The target was a toxin from Pseudomonadota, possibly a single domain of it: MSYSLSKKAEEDIIAIYLEGASQFGTRQADHYHQKLEEAFRFLADNPEAARQRTELNPPVRVHPFKSHIILYTANEKGEVFIVRIRHGHEDWIK

The starting antibody Fv, with heavy (HC) and light (LC) chains each numbered sequentially, was: VH: QVQLVQSGAEVKKPGASVKVSCKASGYTFTSDSLHWVRQAPGQGLEWIGYINPEDGNPYYNQKFKNRVTMTRDTSTSTAYMELSRLRSEDTAVYYCARPLVSDYYTDKIEEIWGQGTTLTVSS VL: DIQMTQSPSSLSASVGDRVTITCKASQSVSGHVVSELNWYQQKPGKAPKLLIYAASILKSGVPSRFSGSGSGTDFTLTISPVQAEDFATYYCQQTYDNPWTFGAGTKLELK

Folding the sequences together gives this model.
Amino acid sequence: MSYSLSKKAEEDIIAIYLEGASQFGTRQADHYHQKLEEAFRFLADNPEAARQRTELNPPVRVHPFKSHIILYTANEKGEVFIVRIRHGHEDWIK
Amino acid sequence: QVQLVQSGAEVKKPGASVKVSCKASGYTFTSDSLHWVRQAPGQGLEWIGYINPEDGNPYYNQKFKNRVTMTRDTSTSTAYMELSRLRSEDTAVYYCARPLVSDYYTDKIEEIWGQGTTLTVSS
Amino acid sequence: DIQMTQSPSSLSASVGDRVTITCKASQSVSGHVVSELNWYQQKPGKAPKLLIYAASILKSGVPSRFSGSGSGTDFTLTISPVQAEDFATYYCQQTYDNPWTFGAGTKLELK
């Protein structure tokens, strides 16, 4: 039912919001953020929606969201931890 | 490296026009808004507006909208700001700036300013 | 337009002091996610340099002696302890609504 965010993921969210506000205005940034939160809640309700990418270190699950990707983990209890939100063209290994 | 390099200093008479250039390098020019800010001698900072380099649409501070034109040339990754009907109070340093974005390679928040272009308007 | 009222307009401090600069917006600059409030440092002849964004987040590479706080309409920049290289003019800026606006600046002079 719920999810938690890493410190880096919180910083990613703020950066994404500010980038959107500077390019499209605060109203559009608010809308994008609302959709991003909906995606987090979807993952909290569906922890295994994306397969675990074991080729990554540490292994994470990768869920696409518009022009970004959400990197997350889910433990054996189904608790979702949002690790990062990266732009879809970024090198994930980084 | 990401940088914004502006054209050189200008001296103009009242009533003339000036066109300042801002050449971007080290990032995808069309991906981010480019803003213009000025600073009169001994004064604070004043936002002029921005241009979206992908479609060329500007947004101007109402104070300047009848005198400013912002354009860009995507083939040279260069933005331009033209200010017309110059007055002595237009004497200032004019900056272009890319607002906050995440740098894809460093994973750090970056904001980049040009070095500034000094405009002197005097008779 | 959102007016940004910055105080004091200037102040003098010694190395080692704690300095607080305030910025008041004429209306809230806090959205659902963050306060759209930046702090800049500017030295003579140079472009402004971003110190703090989102009211309280230190830009990478900025020393931890700089900190920001506040929300809504009231914001502060704190420098503690002041170093010789911190003498400069400081500006707050809101990016919540167009036109973007800056405070009038605070000049920090070292004694």
């Amino acid at each position: 039912m719920s999810y938690s965010l890493s410190k880096k993921a919180e910083e990613d969210i703020i950066a994404i919001y500010l980038e959107g506000a500077s390019q499209f205005g605060t109203r559009q940034a608010d809308h994008y953020h609302q959709k991003l939160e909906e995606a987090f809640r979807f993952l909290a309700d569906n922890p295994e929606a994306a397969r675990q990418r074991t080729e990554l270190n540490p292994p994470v699950r990768v869920h696409p969201f518009k022009s970004h990707i959400i990197l997350y983990t889910a433990n054996e209890k189904g608790e979702v931890f949002i690790v990062r939100i990266r732009h879809g063209h970024e090198d994930w290994i980084k | 490296q990401v940088q914004l390099v502006q054209s050189g200093a200008e001296v103009k008479k009242p009533g003339a026009s000036v066109k300042v250039s801002c050449k971007a390098s080290g990032y995808t020019f069309t991906s981010d808004s480019l803003h213009w800010v000025r600073q009169a001698p001994g004064q604070g900072l004043e936002w002029i507006g921005y241009i979206n380099p992908e479609d060329g649409n500007p947004y101007y501070n109402q104070k300047f909208k009848n005198r400013v034109t912002m354009t860009r040339d995507t083939s040279t990754s260069t933005a331009y700001m033209e200010l017309s009907r110059l007055r002595s109070e237009d004497t200032a340093v004019y900056y272009c700036a890319r607002p906050l974005v995440s740098d894809y390679y460093t994973d750090k928040i970056e904001e980049i300013w040009g070095q500034g272009t000094t405009l002197t308007v005097s008779s | 337009d959102i007016q940004m009222t910055q105080s004091p307009s200037s102040l003098s401090a010694s190395v080692g002091d704690r300095v607080t600069i305030t910025c008041k917006a004429s209306q809230s600059v806090s959205g659902h996610v963050v306060s759209e409030l930046n702090w800049y440092q500017q030295k003579p002849g140079k472009a402004p340099k971003l110190l703090i964004y989102a009211a309280s987040i230190l830009k990478s590479g900025v020393p931890s002696r700089f900190s920001g706080s506040g929300s809504g309409t009231d914001f502060t920049l704190t420098i503690s302890p002041v170093q010789a290289e911190d003498f400069a003019t400081y500006y707050c800026q809101q990016t919540y609504d167009n036109p973007w606006t800056f405070g009038a600046g605070t000049k920090l002079e070292l004694k």

All structures and binding outcomes described here were predicted by computation, and none was measured in an assay.

The first variant carried HC His35Asp, in CDR-H1, where the histidine only grazed target Ser22. The replacement was predicted to hurt binding severely relative to the starting design, which remained the template (the best design so far, on which each variant was built). No reliable pose was obtained, so the cause was uncertain, although a carboxylate may have been poorly tolerated at a position that is usually partly buried in antibodies.

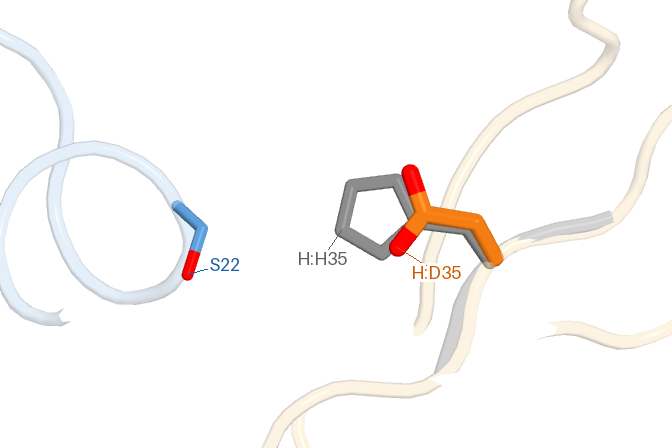
HC His35Asp overlaid on the template pose beside target Ser22, with the old side chain in gray, the new one in orange and the target in blue. Here and below, any dashes link polar atoms that lie close in one sampled model; the description keeps to bonds found in a majority of the models.

In HC His35Leu + HC Leu100Asn, the same histidine was replaced along with a CDR-H3 leucine that lightly touched target Leu18, Glu19 and Ser22. This variant showed greatly reduced predicted binding and was dropped. It could not be placed on the target with confidence. Loss of the histidine or added polarity near target Leu18 might have been responsible, but the two were not separated.

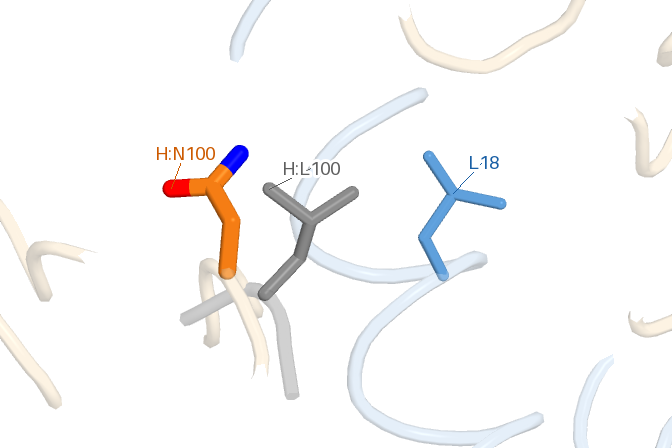
HC Leu100Asn overlaid on the template pose, with target Leu18.

HC Tyr105Trp + LC Gly31Asp altered a CDR-H3 tyrosine whose backbone hydrogen-bonded to target Lys94 and a CDR-L1 glycine in marginal contact with target Tyr17. The computed verdict was a strongly impaired binder, and the template was retained. Without a dependable pose, neither the bulkier ring nor the exchange of a flexible glycine for a charged residue could be singled out.

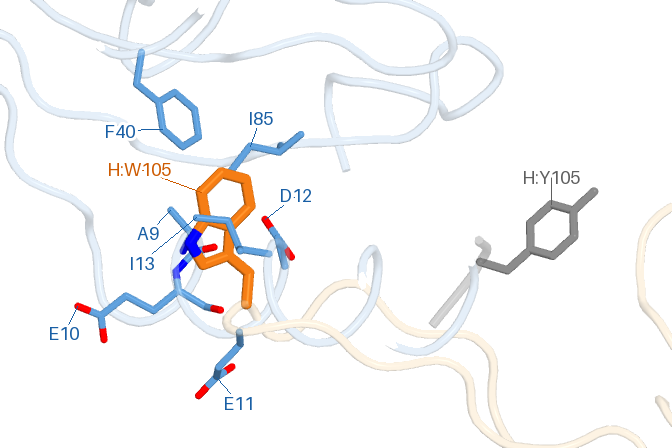
HC Tyr105Trp overlaid on the template pose, with target residues including Asp12, Ile13, Phe40 and Ile85.

LC Glu36Asp shortened a CDR-L1 side chain that lay against target Tyr17 and hydrogen-bonded to target Thr26. In silico, affinity declined relative to the template, and the replacement was not kept. The new contacts could not be assigned reliably. Aspartate plausibly retained the cost of placing a charge beside an aromatic ring while lacking the reach for the hydrogen bond.

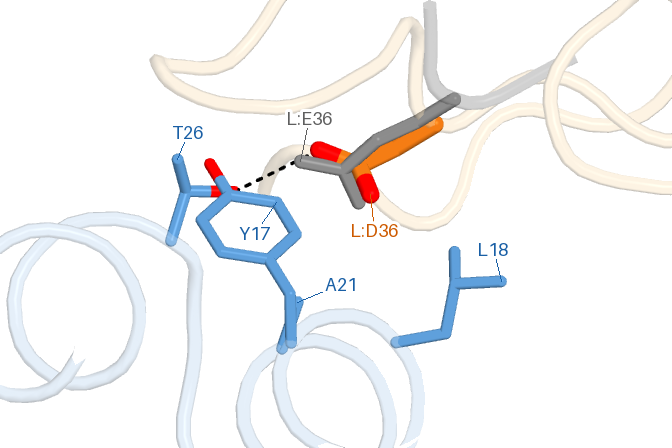
LC Glu36Asp with target Tyr17, Leu18, Ala21 and Thr26.

HC Asp32Tyr + HC Ser102Leu replaced a CDR-H1 aspartate hydrogen-bonded to target Gln23 and a CDR-H3 serine whose backbone bonded to target Glu19. The pair was predicted to make the Fv bind better, and this variant became the template. HC Tyr32 only brushed target Gln23, while HC Leu102 kept the backbone bond. Elsewhere, LC His32 gained backbone hydrogen bonds to target Tyr17 and Asp30, and HC Ser33 lost its packing against target Gln23. The benefit may have come from subtly different seating, but this comparison alone could not assign it to either replacement.

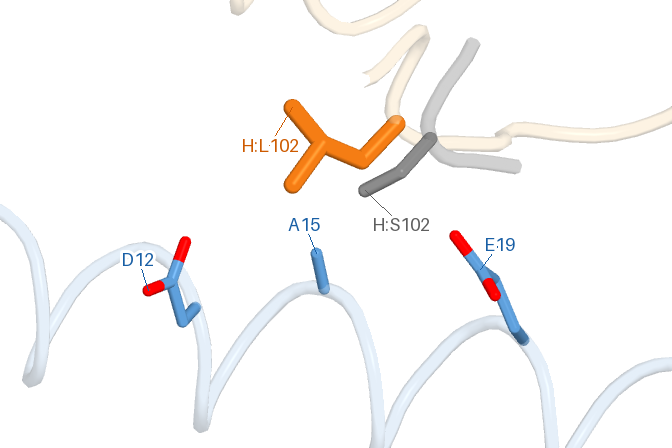
HC Ser102Leu with target Asp12, Ala15 and Glu19.

LC Trp100Thr removed a CDR-L3 indole that rested on target Ser22. It appeared binding-neutral in the prediction and was not carried forward. The threonine made no persistent target contact, and a hydrogen bond from HC Tyr50 to the backbone of target Gln23 was lost. Despite its size, the tryptophan apparently contributed little.

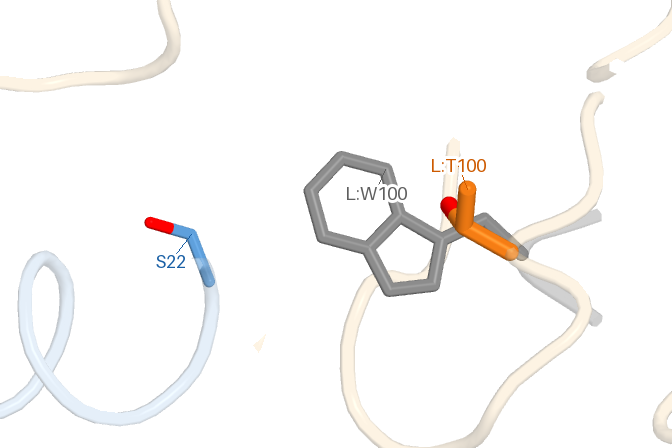
LC Trp100Thr with target Ser22.

LC Glu36Leu replaced the glutamate that packed against target Tyr17 and Thr26 and hydrogen-bonded to the latter. The variant showed greatly improved predicted binding and was adopted as the template. Leucine kept both packing contacts and added target Ala21, although the bond to target Thr26 and that between HC Tyr50 and target Gln23 were lost. Together with the aspartate result, this suggested a largely nonpolar patch, where an aliphatic side chain was worth more than a hydrogen bond from a partly desolvated acid.

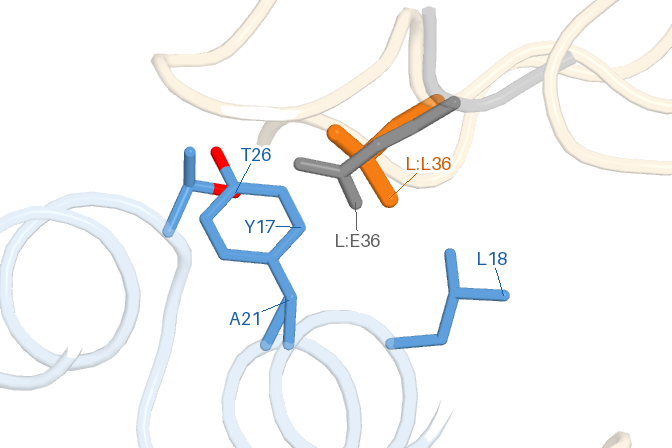
LC Glu36Leu with target Tyr17, Leu18, Ala21 and Thr26.

HC Ile109Leu exchanged a CDR-H3 residue in contact with target Ala15 for its isomer. The modelled verdict was an improved binder, and the replacement entered the template. Leucine packed against the same alanine, so the contacts did not explain the gain. Moving the branch point away from the backbone may have eased the fit against the target helix.

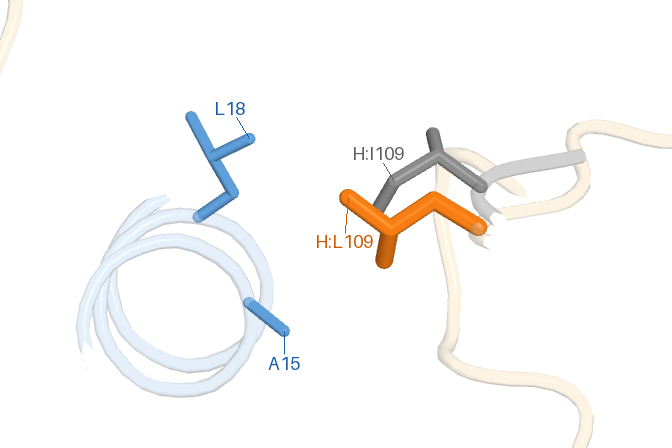
HC Ile109Leu with target Ala15 and Leu18.

HC Leu102Ser restored the original residue at a position where leucine now made only glancing contact with target Ala15 and Arg86. Computed affinity was on par with the template, which kept its leucine. The serine formed a backbone hydrogen bond to target Glu19, and HC Asp107 no longer lay close to the like-charged target Asp12. This indifference pointed to HC Tyr32 as the likelier source of the earlier paired gain, although the background had since changed.

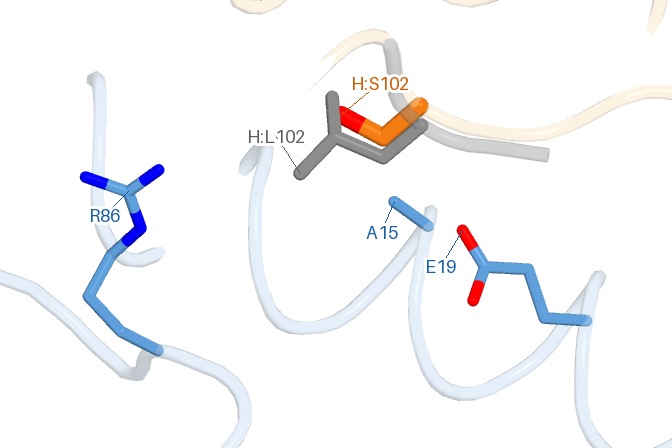
HC Leu102Ser with target Ala15, Glu19 and Arg86.

LC Tyr96Phe removed the hydroxyl from a CDR-L3 residue that engaged target Thr26 through packing and a backbone hydrogen bond. The Fv was predicted to bind no differently, and the template was unchanged. Phenylalanine preserved both interactions, consistent with the ring and main chain being sufficient here.

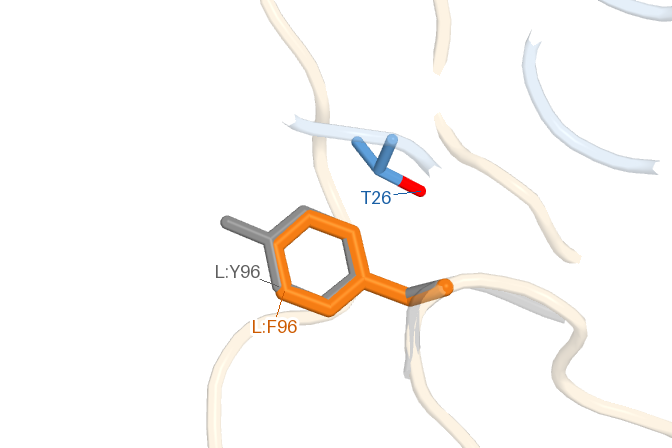
LC Tyr96Phe with target Thr26.

HC Tyr104Trp + LC Val33Ser changed a CDR-H3 tyrosine lying against target Arg86, His87 and Glu90 and a CDR-L1 valine nestled among target Ile14, Tyr17 and His33. In the prediction, the combination hurt binding badly, and it was discarded. The tryptophan still contacted target His87 and Glu90 and made a backbone hydrogen bond to target Arg86, but the serine had no stable contact. The pose shifted: target Gln23 engaged HC Tyr32 and Ser33 instead of HC Ser31, and LC His32 lost both backbone bonds. Loss of the valine's nonpolar packing was a plausible cause, though the larger ring could also have contributed.

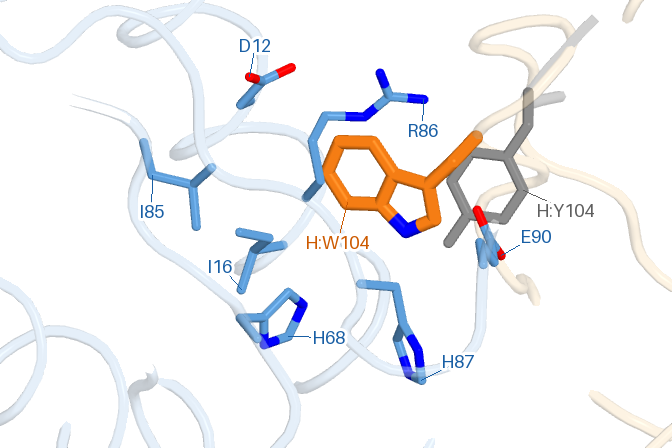
HC Tyr104Trp with target residues including Arg86, His87 and Glu90.

HC Asp107Tyr + LC Val33Met replaced the same valine together with a CDR-H3 aspartate that, while near target Asp12, formed salt bridges with target Lys8, Arg84 and Arg86. The variant showed sharply reduced predicted binding and was not retained. Tyrosine packed against and hydrogen-bonded to target Arg86, but the salt bridges were gone. Methionine kept target Tyr17 and His33 and touched target Ile13 in place of Ile14. Leaving the basic cluster without this counter-charge was probably costly, although a poorer fit of methionine could not be excluded.

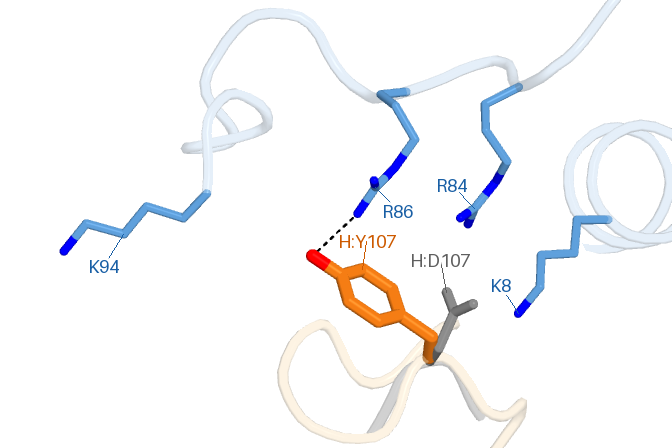
HC Asp107Tyr with target Lys8, Arg84, Arg86 and Lys94.

HC Tyr104Phe, made alone, took the hydroxyl off the ring that contacted target Arg86, His87 and Glu90. The computed verdict was an equivalent binder, so tyrosine stayed. Phenylalanine lay against target Arg86, Glu90, Asp91 and Trp92, while HC Asp107 lost its salt bridge to target Arg86. The hydroxyl seemed dispensable, with the new packing perhaps offsetting the lost contacts.

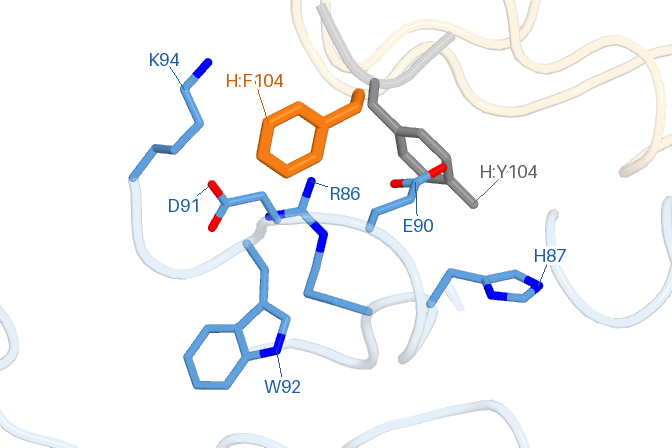
HC Tyr104Phe with target Arg86, His87, Glu90, Asp91, Trp92 and Lys94.

HC His35Ser + LC Gly31Met changed two residues with only faint contacts, the histidine to target Ser22 and the glycine to target Tyr17, Thr26 and Asp30. In silico, affinity fell far below that of the template, which was kept. Serine made no lasting contact, whereas methionine packed against target Tyr17 and Asp30. LC His32 lost its backbone bonds, and target Gln23 again passed from HC Ser31 to HC Tyr32 and Ser33. Every variant lacking HC His35 had fared poorly, suggesting a structural role for it, but replacing the glycine may also have distorted CDR-L1.

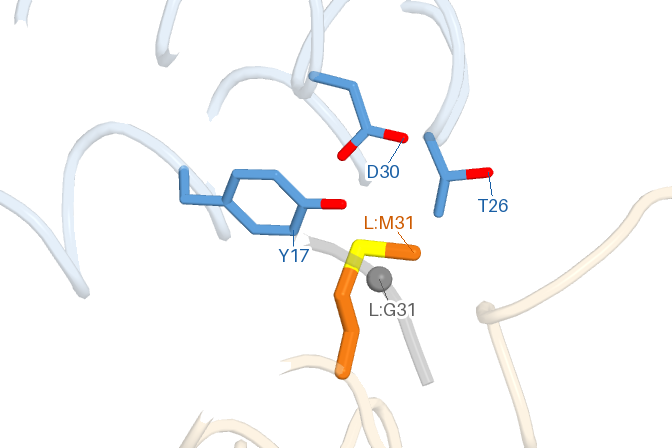
LC Gly31Met with target Tyr17, Thr26 and Asp30.

LC His32Lys altered the CDR-L1 residue that packed against target Asp30 and bonded through its backbone to target Tyr17 and Asp30. The replacement left predicted binding essentially as it was and was not adopted. Lysine kept these interactions and also reached target His33. The main chain probably mattered more than the side chain here, since a positive charge near the target aspartate brought no evident advantage.

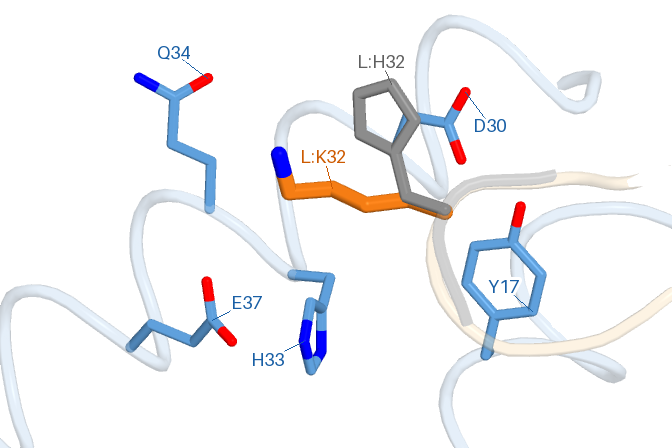
LC His32Lys with target Tyr17, Asp30, His33, Gln34 and Glu37.

LC Thr95Ile replaced a CDR-L3 threonine that skimmed target Thr26. It seemed binding-neutral in the model, and the template stood. Isoleucine made only slight contact with target Leu18 and Thr26. HC Ser33 gained packing against target Gln23, and HC His35 and Tyr50 gained hydrogen bonds to the backbones of target Ser22 and Gln23, respectively. Conversely, HC Asp107 lost its bridge to target Arg86 and LC Leu36 its packing against target Ala21, so gains and losses may have cancelled.

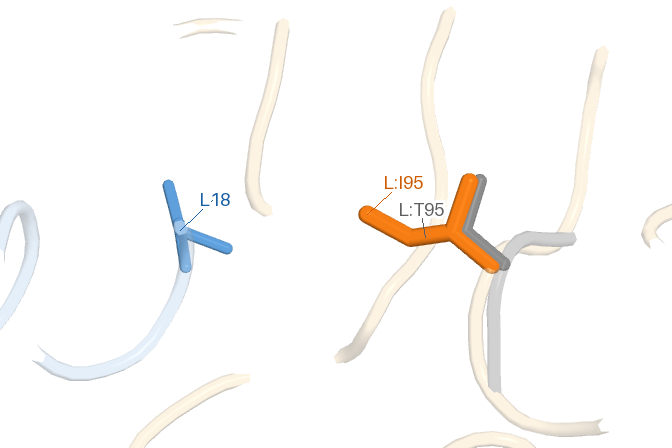
LC Thr95Ile with target Leu18.

The best design overall carried HC Asp32Tyr + HC Ser102Leu + HC Ile109Leu + LC Glu36Leu. It had a confidently modelled interface and was predicted to bind far better than the starting Fv. Its sequence was: VH: QVQLVQSGAEVKKPGASVKVSCKASGYTFTSYSLHWVRQAPGQGLEWIGYINPEDGNPYYNQKFKNRVTMTRDTSTSTAYMELSRLRSEDTAVYYCARPLVLDYYTDKLEEIWGQGTTLTVSS VL: DIQMTQSPSSLSASVGDRVTITCKASQSVSGHVVSLLNWYQQKPGKAPKLLIYAASILKSGVPSRFSGSGSGTDFTLTISPVQAEDFATYYCQQTYDNPWTFGAGTKLELK

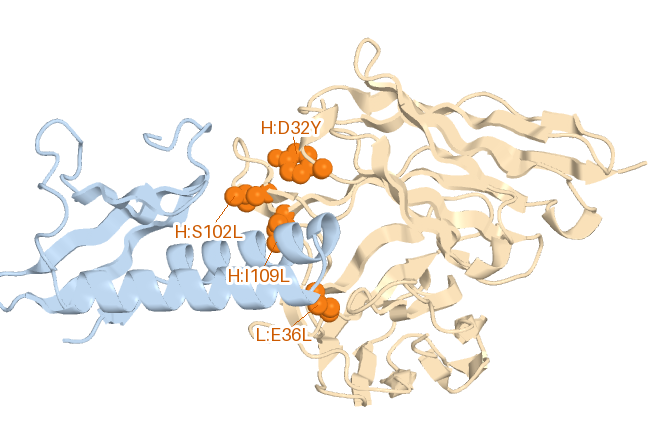
The whole final complex, with the target in pale blue, the binder in pale orange and side chains that differ from the start as orange spheres.

Taken together, the predictions favored nonpolar side chains against the helical face of the target formed by Ile14, Ala15, Tyr17, Leu18 and Ala21. The clearest preference was for leucine over an acid at LC 36, followed by leucine over isoleucine at HC 109. Paired replacements gave less direct support to valine at LC 33, tyrosine at HC 32 (against target Glu19 in the final model) and aspartate at HC 107, facing target Lys8, Arg84 and Arg86. Backbone hydrogen bonds from HC Ser31, LC His32 and LC Tyr96 complemented this packing. Either tyrosine or phenylalanine served at HC 104 and LC 96, and HC 102, LC 32, LC 95 and LC 100 tolerated the alternatives tried.

The predictions disfavored an acid at LC 36 or HC 35. With less certainty about individual causes, they also argued against other replacements of HC His35, larger residues in place of LC Gly31, asparagine at HC 100, tryptophan at HC 104 or 105, and removing the charge at HC 107. Sparse contact with the target did not mark a position as safe to change.